# Designing a minibinder for NikM

The target is the transmembrane NikM subunit of a nickel transport complex.

Target sequence: MKKISVLMMLLTLSISSAFAHALWIETASTGKKGQPQEVKVFFGEYEGREPDSAKKWFSNLKEFSLVLTAPDGRTKVLKATPDLLCYKTTFTPDQDGSYILSIVHEVKDIYENAKIEYYAFANVAVGNTPKVNAAFPANALFSFRPEQPVLKVGEAITHAIVYNKAPFATQKLSIVLPDNKKEEPKTDTKGKFVFKPAQSGNYFLEAFAEDKTPGKLGEKNYDKVWHVTTYFIAVN

Starting binder sequence: QEHITYDEFYQQQAQMLRAMGANEENMRELEQLFEETKNDPARFHFALSQFLRRVLVQVGGTEEAKRLYKEMRRRLDRFLDQ

The predicted pose of the binder on its target:
């Protein structure tokens, strides 16, 4: 059998479809003022429900910084503690509006000549919240940006994807549905896609970008950067 | 029951990888991966997981290949937990 080289296969296939690990946040997408709400952070393969044990996380992944951004733009770091398959914490919303939970994490070990940047996001809408929170962290270079604060079954919403402060235009993303089926839509020329959930449950959005710019991380050389961004949505 | 050795685990993974439809380049990559990461369990787990997923996509992601992939992943977790 004549081999197509693994390198050529990688060049013709989207790396996002072959990438096993992601960092992601799980929390309810709505909350109540004054009521504690659990937030979990996972590292592993969402599609197969294959989170890694918290004690086995690669490199410095357990040293992530989980940031809560309030509707007024103020931020704080939530301290999470390990559980068997995740890290967990709580927050108690103290105002109506949309909260952003975010992680921007630089992996400190080079893998396959790549530096890896993980991004994870979730939105929590509290009260009657007609507006999206646009106060994403400045270092959130690769992120899903919903244009509505609440996602309901049967309602179409638009998301933008931003990469390096520009639209992530005409690019693939993946959506894992509550029944574990996977959709792979593309963004339009403005970096947007429309999503209409057909069922209640958890939705996991993921996108991948490769930047072929070489650099150094400390004394370690890399010849490319792999960016992996996730967005978690619990639909009622 | 005794723990399986690193070499026994390698042979098990190699056999299953061939059954998935891996080519000879994939088999060389597996061998190199095992050698390069044998003293770093977290890196080993991450690297093998990534590699196995890449081969699964390469071979077309058939239901049988997916079944083998999941089994290889389960065995990796057991091996590291033994």
């Amino acid at each position: 059998m004549k081999k197509i080289s693994v390198l050529m296969m990688l060049l013709t296939l989207s790396i996002s479809s072959a990438f096993a690990h992601a960092l992601w946040i799980e929390t309810a997408s709505t909350g109540k003022k004054g009521q504690p709400q659990e937030v979990k952070v996972f590292f592993g393969e969402y599609e197969g429900r294959e989170p890694d044990s918290a004690k086995k996380w690669f490199s410095n992944l357990k040293e992530f910084s989980l940031v809560l951004t309030a509707p007024d733009g103020r931020t704080k770091v939530l301290k999470a503690t390990p559980d068997l398959l995740c890290y967990k914490t709580t927050f108690t919303p103290d105002q109506d509006g949309s909260y952003i939970l975010s992680i921007v994490h630089e992996v400190k070990d080079i893998y396959e000549n790549a530096k890896i940047e993980y991004y994870a996001f979730a939105n929590v809408a509290v009260g009657n919240t007609p507006k999206v929170n646009a106060a994403f962290p400045a270092n959130a270079l690769f992120s899903f940006r919903p244009e509505q604060p609440v996602l309901k079954v049967g309602e179409a919403i638009t998301h933008a994807i931003v990469y390096n402060k520009a639209p992530f235009a005409t690019q693939k993303l993946s959506i894992v549905l509550p029944d574990n089926k996977k959709e792979e839509p593309k963004t339009d020329t403005k970096g947007k896609f429309v999503f209409k959930p057909a069922q209640s449950g958890n939705y996991f959005l993921e996108a991948f970008a490769e930047d072929k710019t070489p650099g150094k991380l400390g004394e370690k050389n890399y010849d490319k950067v792999w960016h992996v961004t996730t967005y978690f949505i619990a639909v009622n | 029951q005794e723990h399986i050795t690193y070499d026994e685990f390698y042979q098990q993974q190699a056999q299953m990888l061939r059954a998935m439809g891996a080519n000879e380049e994939n088999m060389r990559e597996l061998e190199q991966l095992f050698e390069e990461t044998k003293n770093d369990p977290a890196r080993f787990h991450f690297a093998l997981s990534q590699f196995l997923r890449r081969v699964l996509v390469q071979v077309g992601g058939t239901e049988e290949a997916k079944r083998l992939y999941k089994e290889m992943r389960r065995r990796l977790d057991r091996f590291l937990d033994q």

Every structure here is a computed model of binder and target, and every outcome is a prediction rather than a measurement.

## Along the binder's helix 3

Q: Should Arg43 to Pro be considered a gain-of-binding change?

A: No, it is predicted to lose a great deal of binding. The binder's Arg43 lies against target Phe58 and hydrogen bonds to the backbone of target Ile110. Proline only grazes Phe58 and loses the bond, and its rigid ring may also disturb the helix. The starting design remains the baseline.

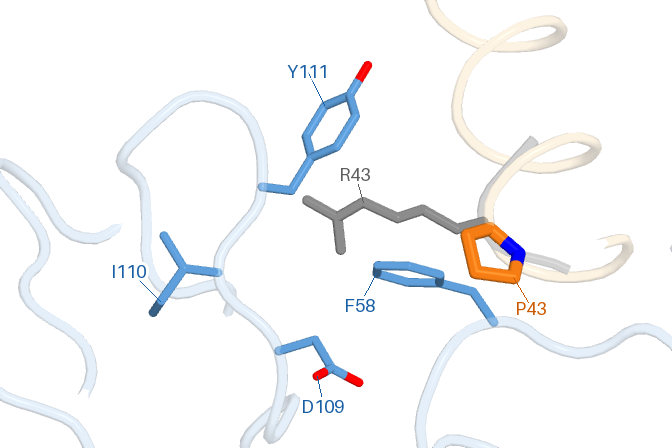
Arg43 to Pro, with the old side chain in gray, the new one in orange, and target Phe58, Ile110 and Tyr111 in blue. In every panel, a dashed line is a polar contact in that particular model; a bond that most other predictions lack is treated as absent in the text.

Q: Would Phe46 to Met strengthen the binder's grip on the target?

A: No, the predicted grip is far weaker. The binder's Phe46 nestles among target His21, Phe43, Phe58, Tyr111 and Ile116, a largely aromatic cluster that plausibly prefers a flat ring to a flexible chain. The methionine variant cannot be placed reliably on the target, so its contacts are unknown.

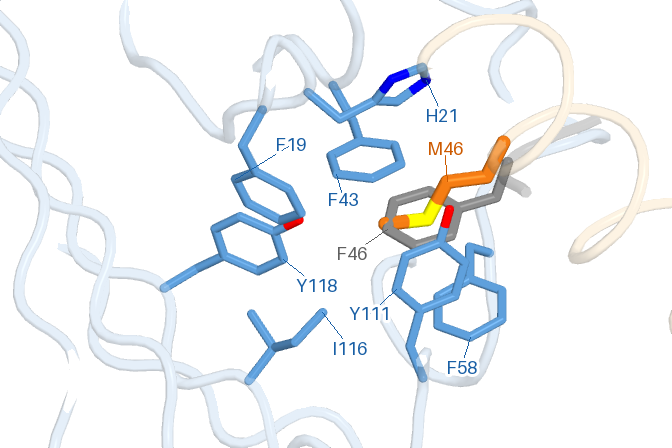
Phe46 to Met among target His21, Phe43, Phe58, Tyr111 and Ile116.

Q: Where does Gln50 to Trp stand relative to the baseline?

A: Far behind it in predicted binding. The binder's Gln50 hydrogen bonds to the backbone of target Ala20 and His21, and to the His21 side chain. Tryptophan still rests against target Ala20 and Tyr111, but gives up those bonds and the contact with target Phe19. Bulk apparently cannot replace an amide that both donates and accepts hydrogen bonds.

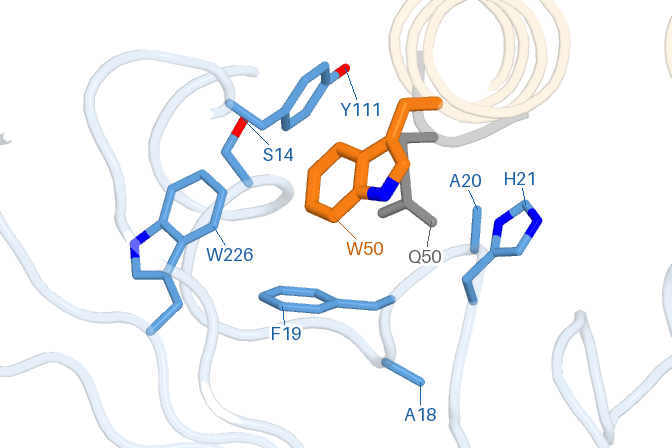
Gln50 to Trp beside target Phe19, Ala20, His21 and Tyr111.

Q: Is the Ala42 to Asn variant worse at binding than the baseline?

A: No, it is predicted to be better. The binder's Ala42 only brushes target Lys56, Trp57 and Phe58. Asparagine settles against Lys56 and hydrogen bonds to the backbone of target Lys55 and Trp57, so a closer fit to this loop may contribute. Asn42 is carried into the baseline.

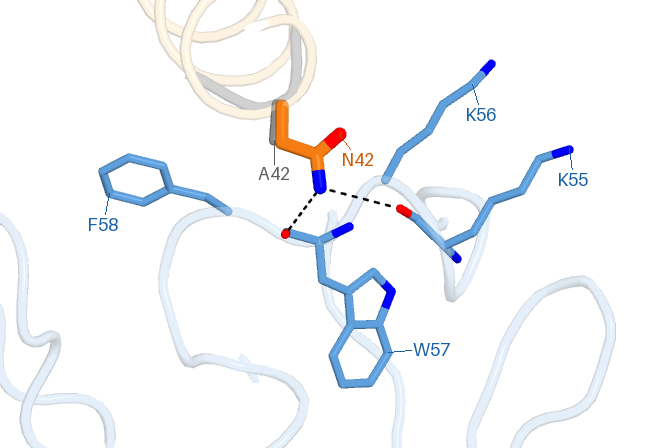
Ala42 to Asn next to target Lys55, Lys56, Trp57 and Phe58.

Q: Is Val57 to Glu predicted to improve on the baseline?

A: No, the two are roughly equal. The binder's Val57 makes nonpolar contacts with target Leu13 and Ala18, whereas glutamate just skims target Ser17. Among other losses, the binder's Arg53 drops its salt bridge to target Glu47. The contacts do not explain why this costs so little. Valine stays.

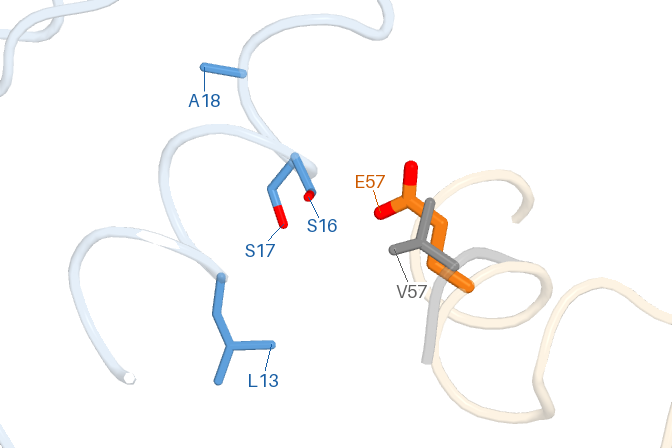
Val57 to Glu near target Leu13, Ser17 and Ala18.

Q: Does Phe46 to Tyr count as a gain-of-binding change?

A: No, its predicted effect is neutral. Tyrosine keeps the ring's contacts with the target's aromatic cluster and adds a hydrogen bond to target Tyr118. Meanwhile the binder's Gln50 loses its bond to the side chain of target His21, so gain and loss may cancel. The baseline keeps Phe46.

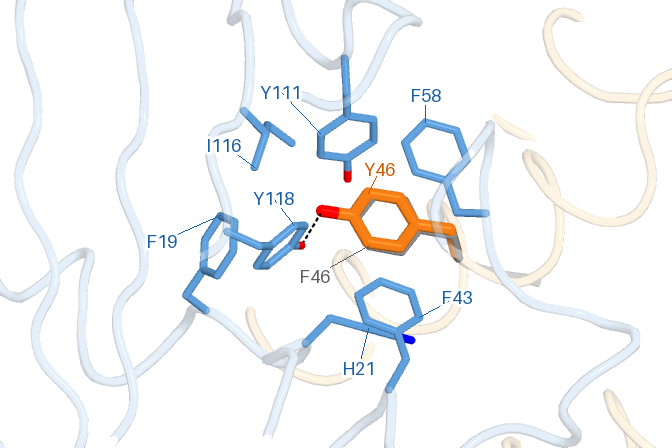
Phe46 to Tyr among target His21, Phe43, Phe58, Tyr111 and Tyr118.

Q: Would Arg53 to Lys tighten the binder's hold?

A: No, modelled binding stays roughly where it was. Both side chains form salt bridges with target Glu45 and Glu47 and touch target Ala20. Lysine also avoids arginine's close approach to the like-charged target Lys182, without evident benefit. Either positive residue seems to serve, and Arg53 remains.

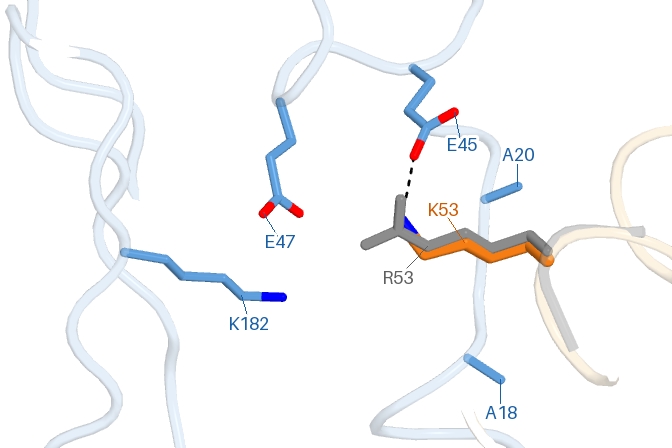
Arg53 to Lys with target Ala20, Glu45, Glu47 and Lys182.

## Helix 4 and the target's acidic loop

Q: Where does Tyr69 to Met stand against the baseline?

A: Level with it in predicted binding. The binder's Tyr69, on helix 4, leans on target Glu45 and hydrogen bonds to it. Methionine makes no lasting contact with the target, and the binder's Arg73 loses a salt bridge to target Asp52 while coming to rest against Glu45. The tyrosine's contacts appear to be worth little, though the change is not kept.

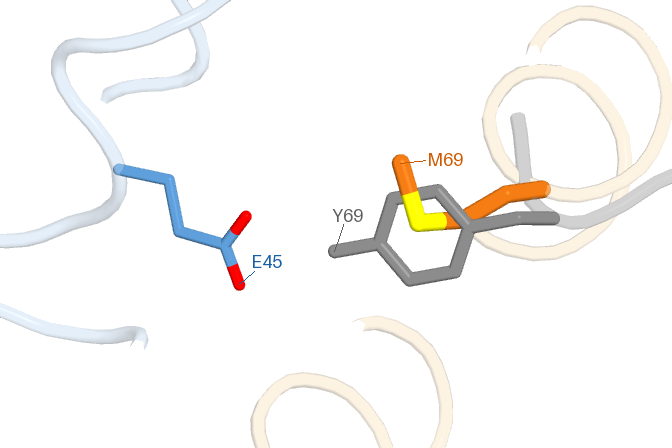
Tyr69 to Met beside target Glu45.

Q: Does the Tyr69 to Lys variant bind worse than the baseline?

A: No, it is predicted to bind better. Lysine replaces the tyrosine's contacts with salt bridges to target Glu45 and Glu50. The binder's Lys70 now reaches Glu50 and the backbone of target Gly48, while its Arg53 trades a salt bridge with Glu45 for a hydrogen bond to the backbone of target Ser17. A positive charge probably suits this acidic loop better than neutral tyrosine or methionine. Lys69 joins Asn42 in the baseline.

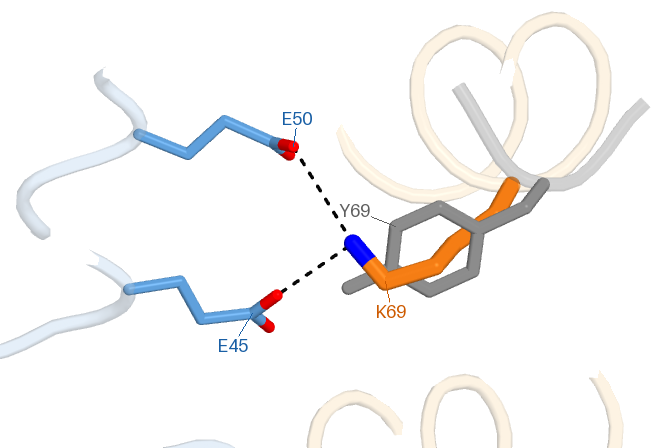
Tyr69 to Lys with target Glu45 and Glu50.

## The aromatic cluster and the loop before helix 3

Q: With Asn42 and Lys69 in the binder, is Phe46 to Met predicted to be an improvement?

A: No, it is a step backward. This time methionine can be placed, touching target His21, Phe43, Phe58 and Tyr111 but missing Ile116. The binder's Gln50 shifts its packing, and its Asn42 loses the bond to the backbone of target Lys55. Methionine has now fallen short in two backgrounds while tyrosine held level, which suggests that the cluster needs a ring.

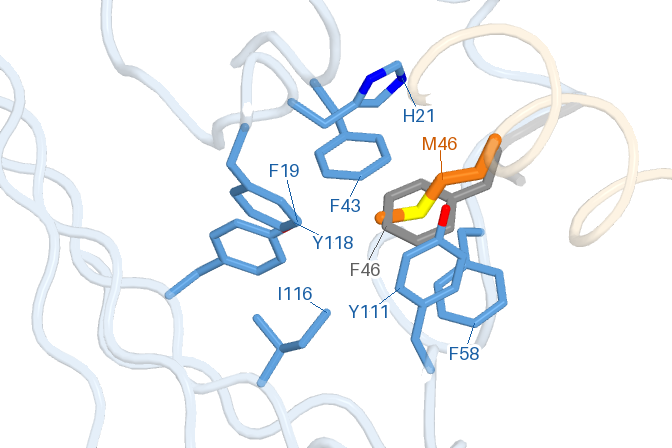
Phe46 to Met with target His21, Phe43, Phe58, Tyr111 and Ile116.

Q: Should Lys38 to Arg be regarded as a gain-of-binding change?

A: No, computed binding is about the same. Position 38 sits in a binder loop, where neither side chain keeps in touch with the target. A salt bridge appears elsewhere, between binder Asp81 and target Lys55, but brings no clear advantage. Lys38 stays.

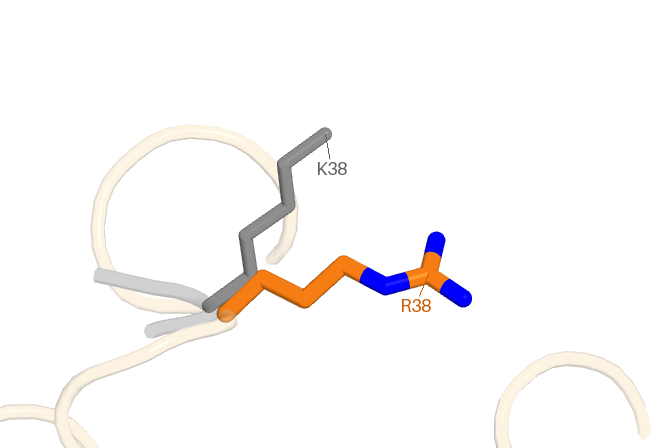
Lys38 to Arg, with no target residue near enough to be drawn.

## Around the target's charged loops and first helix

Q: Would Arg73 to Lys strengthen the grip on the target?

A: No, the expected grip hardly moves. The binder's Arg73, on helix 4, forms salt bridges with target Glu45, Glu50 and Asp52 and hydrogen bonds to the Glu50 backbone. Lysine retains only the bridges to the glutamates. Pairing with those charges may be what matters most here. The baseline keeps arginine.

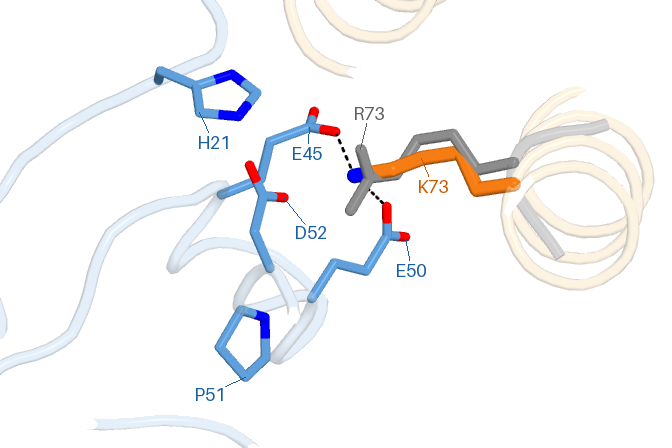
Arg73 to Lys facing target Glu45, Glu50 and Asp52.

Q: How does Leu80 to Met compare with the baseline?

A: It is level in predicted binding. Both side chains, near the end of the binder's helix 4, lie against target Lys56, whose long carbon chain offers a nonpolar surface. Other contacts come and go: binder Asp77 gains a backbone hydrogen bond with Lys56, for example, while binder Arg73 lets go of target Glu45. Either hydrophobic residue seems adequate, and Leu80 remains.

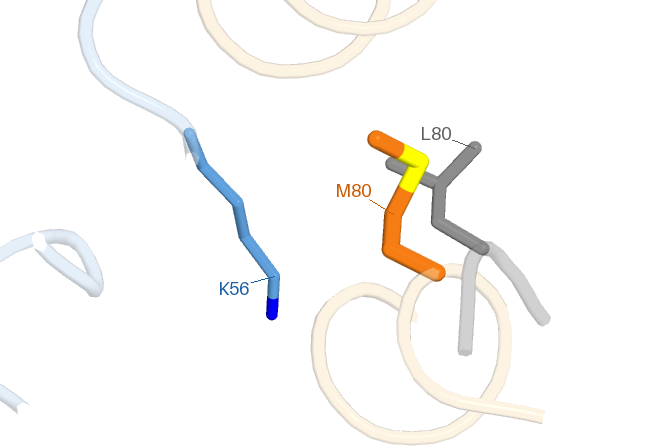
Leu80 to Met beside target Lys56.

Q: Is the Glu25 to Ala variant a worse binder than the baseline?

A: No, they are predicted to be comparable. The binder's Glu25, on helix 2, hydrogen bonds to target Ser5. Alanine cannot make that bond and has only glancing contact with target Met9. The bond seems dispensable, perhaps because water can satisfy the serine equally well. Glu25 is retained.

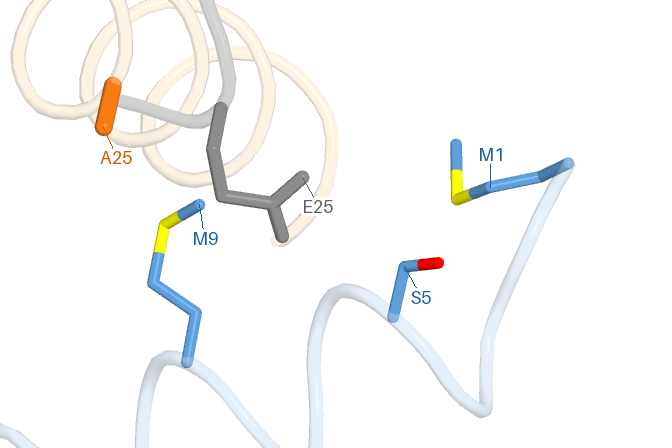
Glu25 to Ala near target Met1, Ser5 and Met9.

Q: Is Asn42 to Pro expected to improve on the baseline?

A: No, the predictions are roughly equal. The binder's Asn42 hydrogen bonds to the backbone of target Lys55 and Trp57, while proline merely brushes target Trp57 and Phe58. A new backbone hydrogen bond between binder Asp77 and target Lys56 may compensate. Asparagine stays, but its bonds look optional, and the contacts do not fully explain its earlier advantage over alanine.

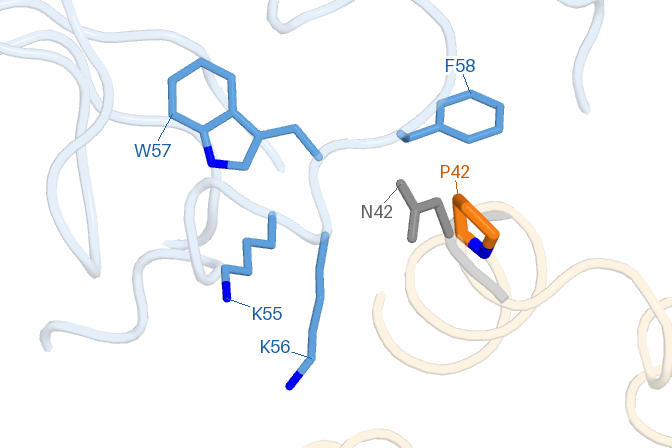
Asn42 to Pro alongside target Lys55, Lys56, Trp57 and Phe58.

Q: Should Lys69 to Ala be considered a gain-of-binding change?

A: No, it is predicted to lose binding. Short, uncharged alanine forfeits the salt bridges to target Glu45 and Glu50. The binder's Lys70 and Arg73 also lose their hydrogen bonds to the target's backbone. This supports the idea that a positive charge at position 69 helps hold helix 4 against the acidic loop, and lysine is kept.

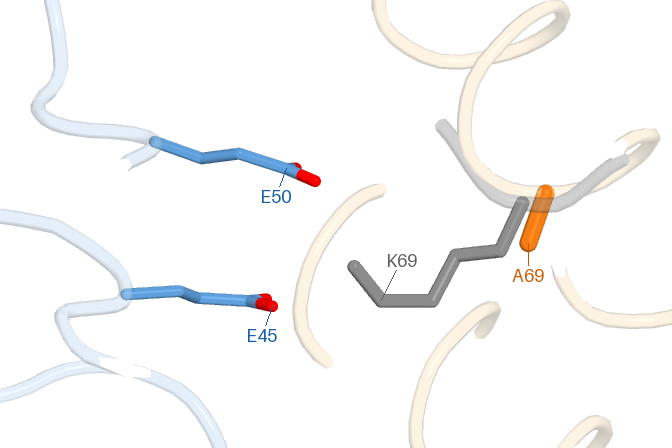
Lys69 to Ala with target Glu45 and Glu50.

Q: Would Leu80 to Glu strengthen the binder's hold on the target?

A: No, the predicted hold is far weaker. The binder's Leu80 rests on target Lys56, and although glutamate could in principle pair with that lysine, it finds no stable partner on the target. The binder shifts position, and its Asn42, Gln50 and Arg53 lose hydrogen bonds to target Lys55, His21 and Ser17, respectively. Since methionine is tolerated, this site probably depends on nonpolar contact. Leucine stays.

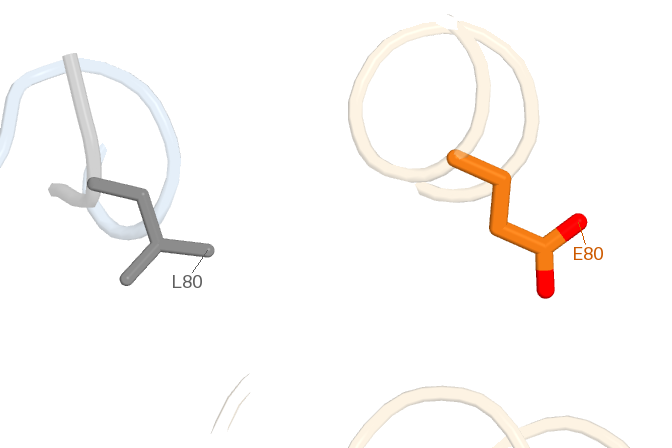
Leu80 to Glu, with the old binder overlaid on the new pose and no target residue near enough to be drawn.

## The whole interface

The best design carries Ala42 to Asn and Tyr69 to Lys. It is predicted to bind far better than the starting design, and its interface is modelled with confidence.

Final binder sequence: QEHITYDEFYQQQAQMLRAMGANEENMRELEQLFEETKNDPNRFHFALSQFLRRVLVQVGGTEEAKRLKKEMRRRLDRFLDQ

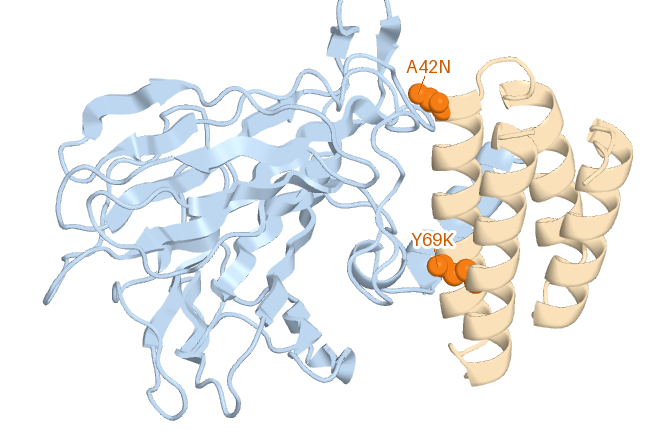
The final complex, with the target in pale blue, the binder in pale orange and the side chains that differ from the start as orange spheres.

The predictions favor a binder that engages NikM mainly through helices 3 and 4. On helix 3, they favor phenylalanine or tyrosine at position 46 for the target's aromatic cluster, glutamine at 50 to hydrogen bond with target Ala20 and His21, and arginine at 43, although positions 43 and 50 are each tested with just one drastic replacement. At binder position 42, asparagine does better than alanine, and proline matches asparagine.

Facing the target's acidic loop, the predictions favor lysine at binder position 69 and accept either arginine or lysine at 53 and 73. At 80, they favor a hydrophobic side chain, leucine or methionine, against target Lys56. Binder positions 25, 38 and 57 tolerate the changes tried. The choices the predictions advise against are proline at 43, methionine at 46, tryptophan at 50, an uncharged residue at 69 and glutamate at 80.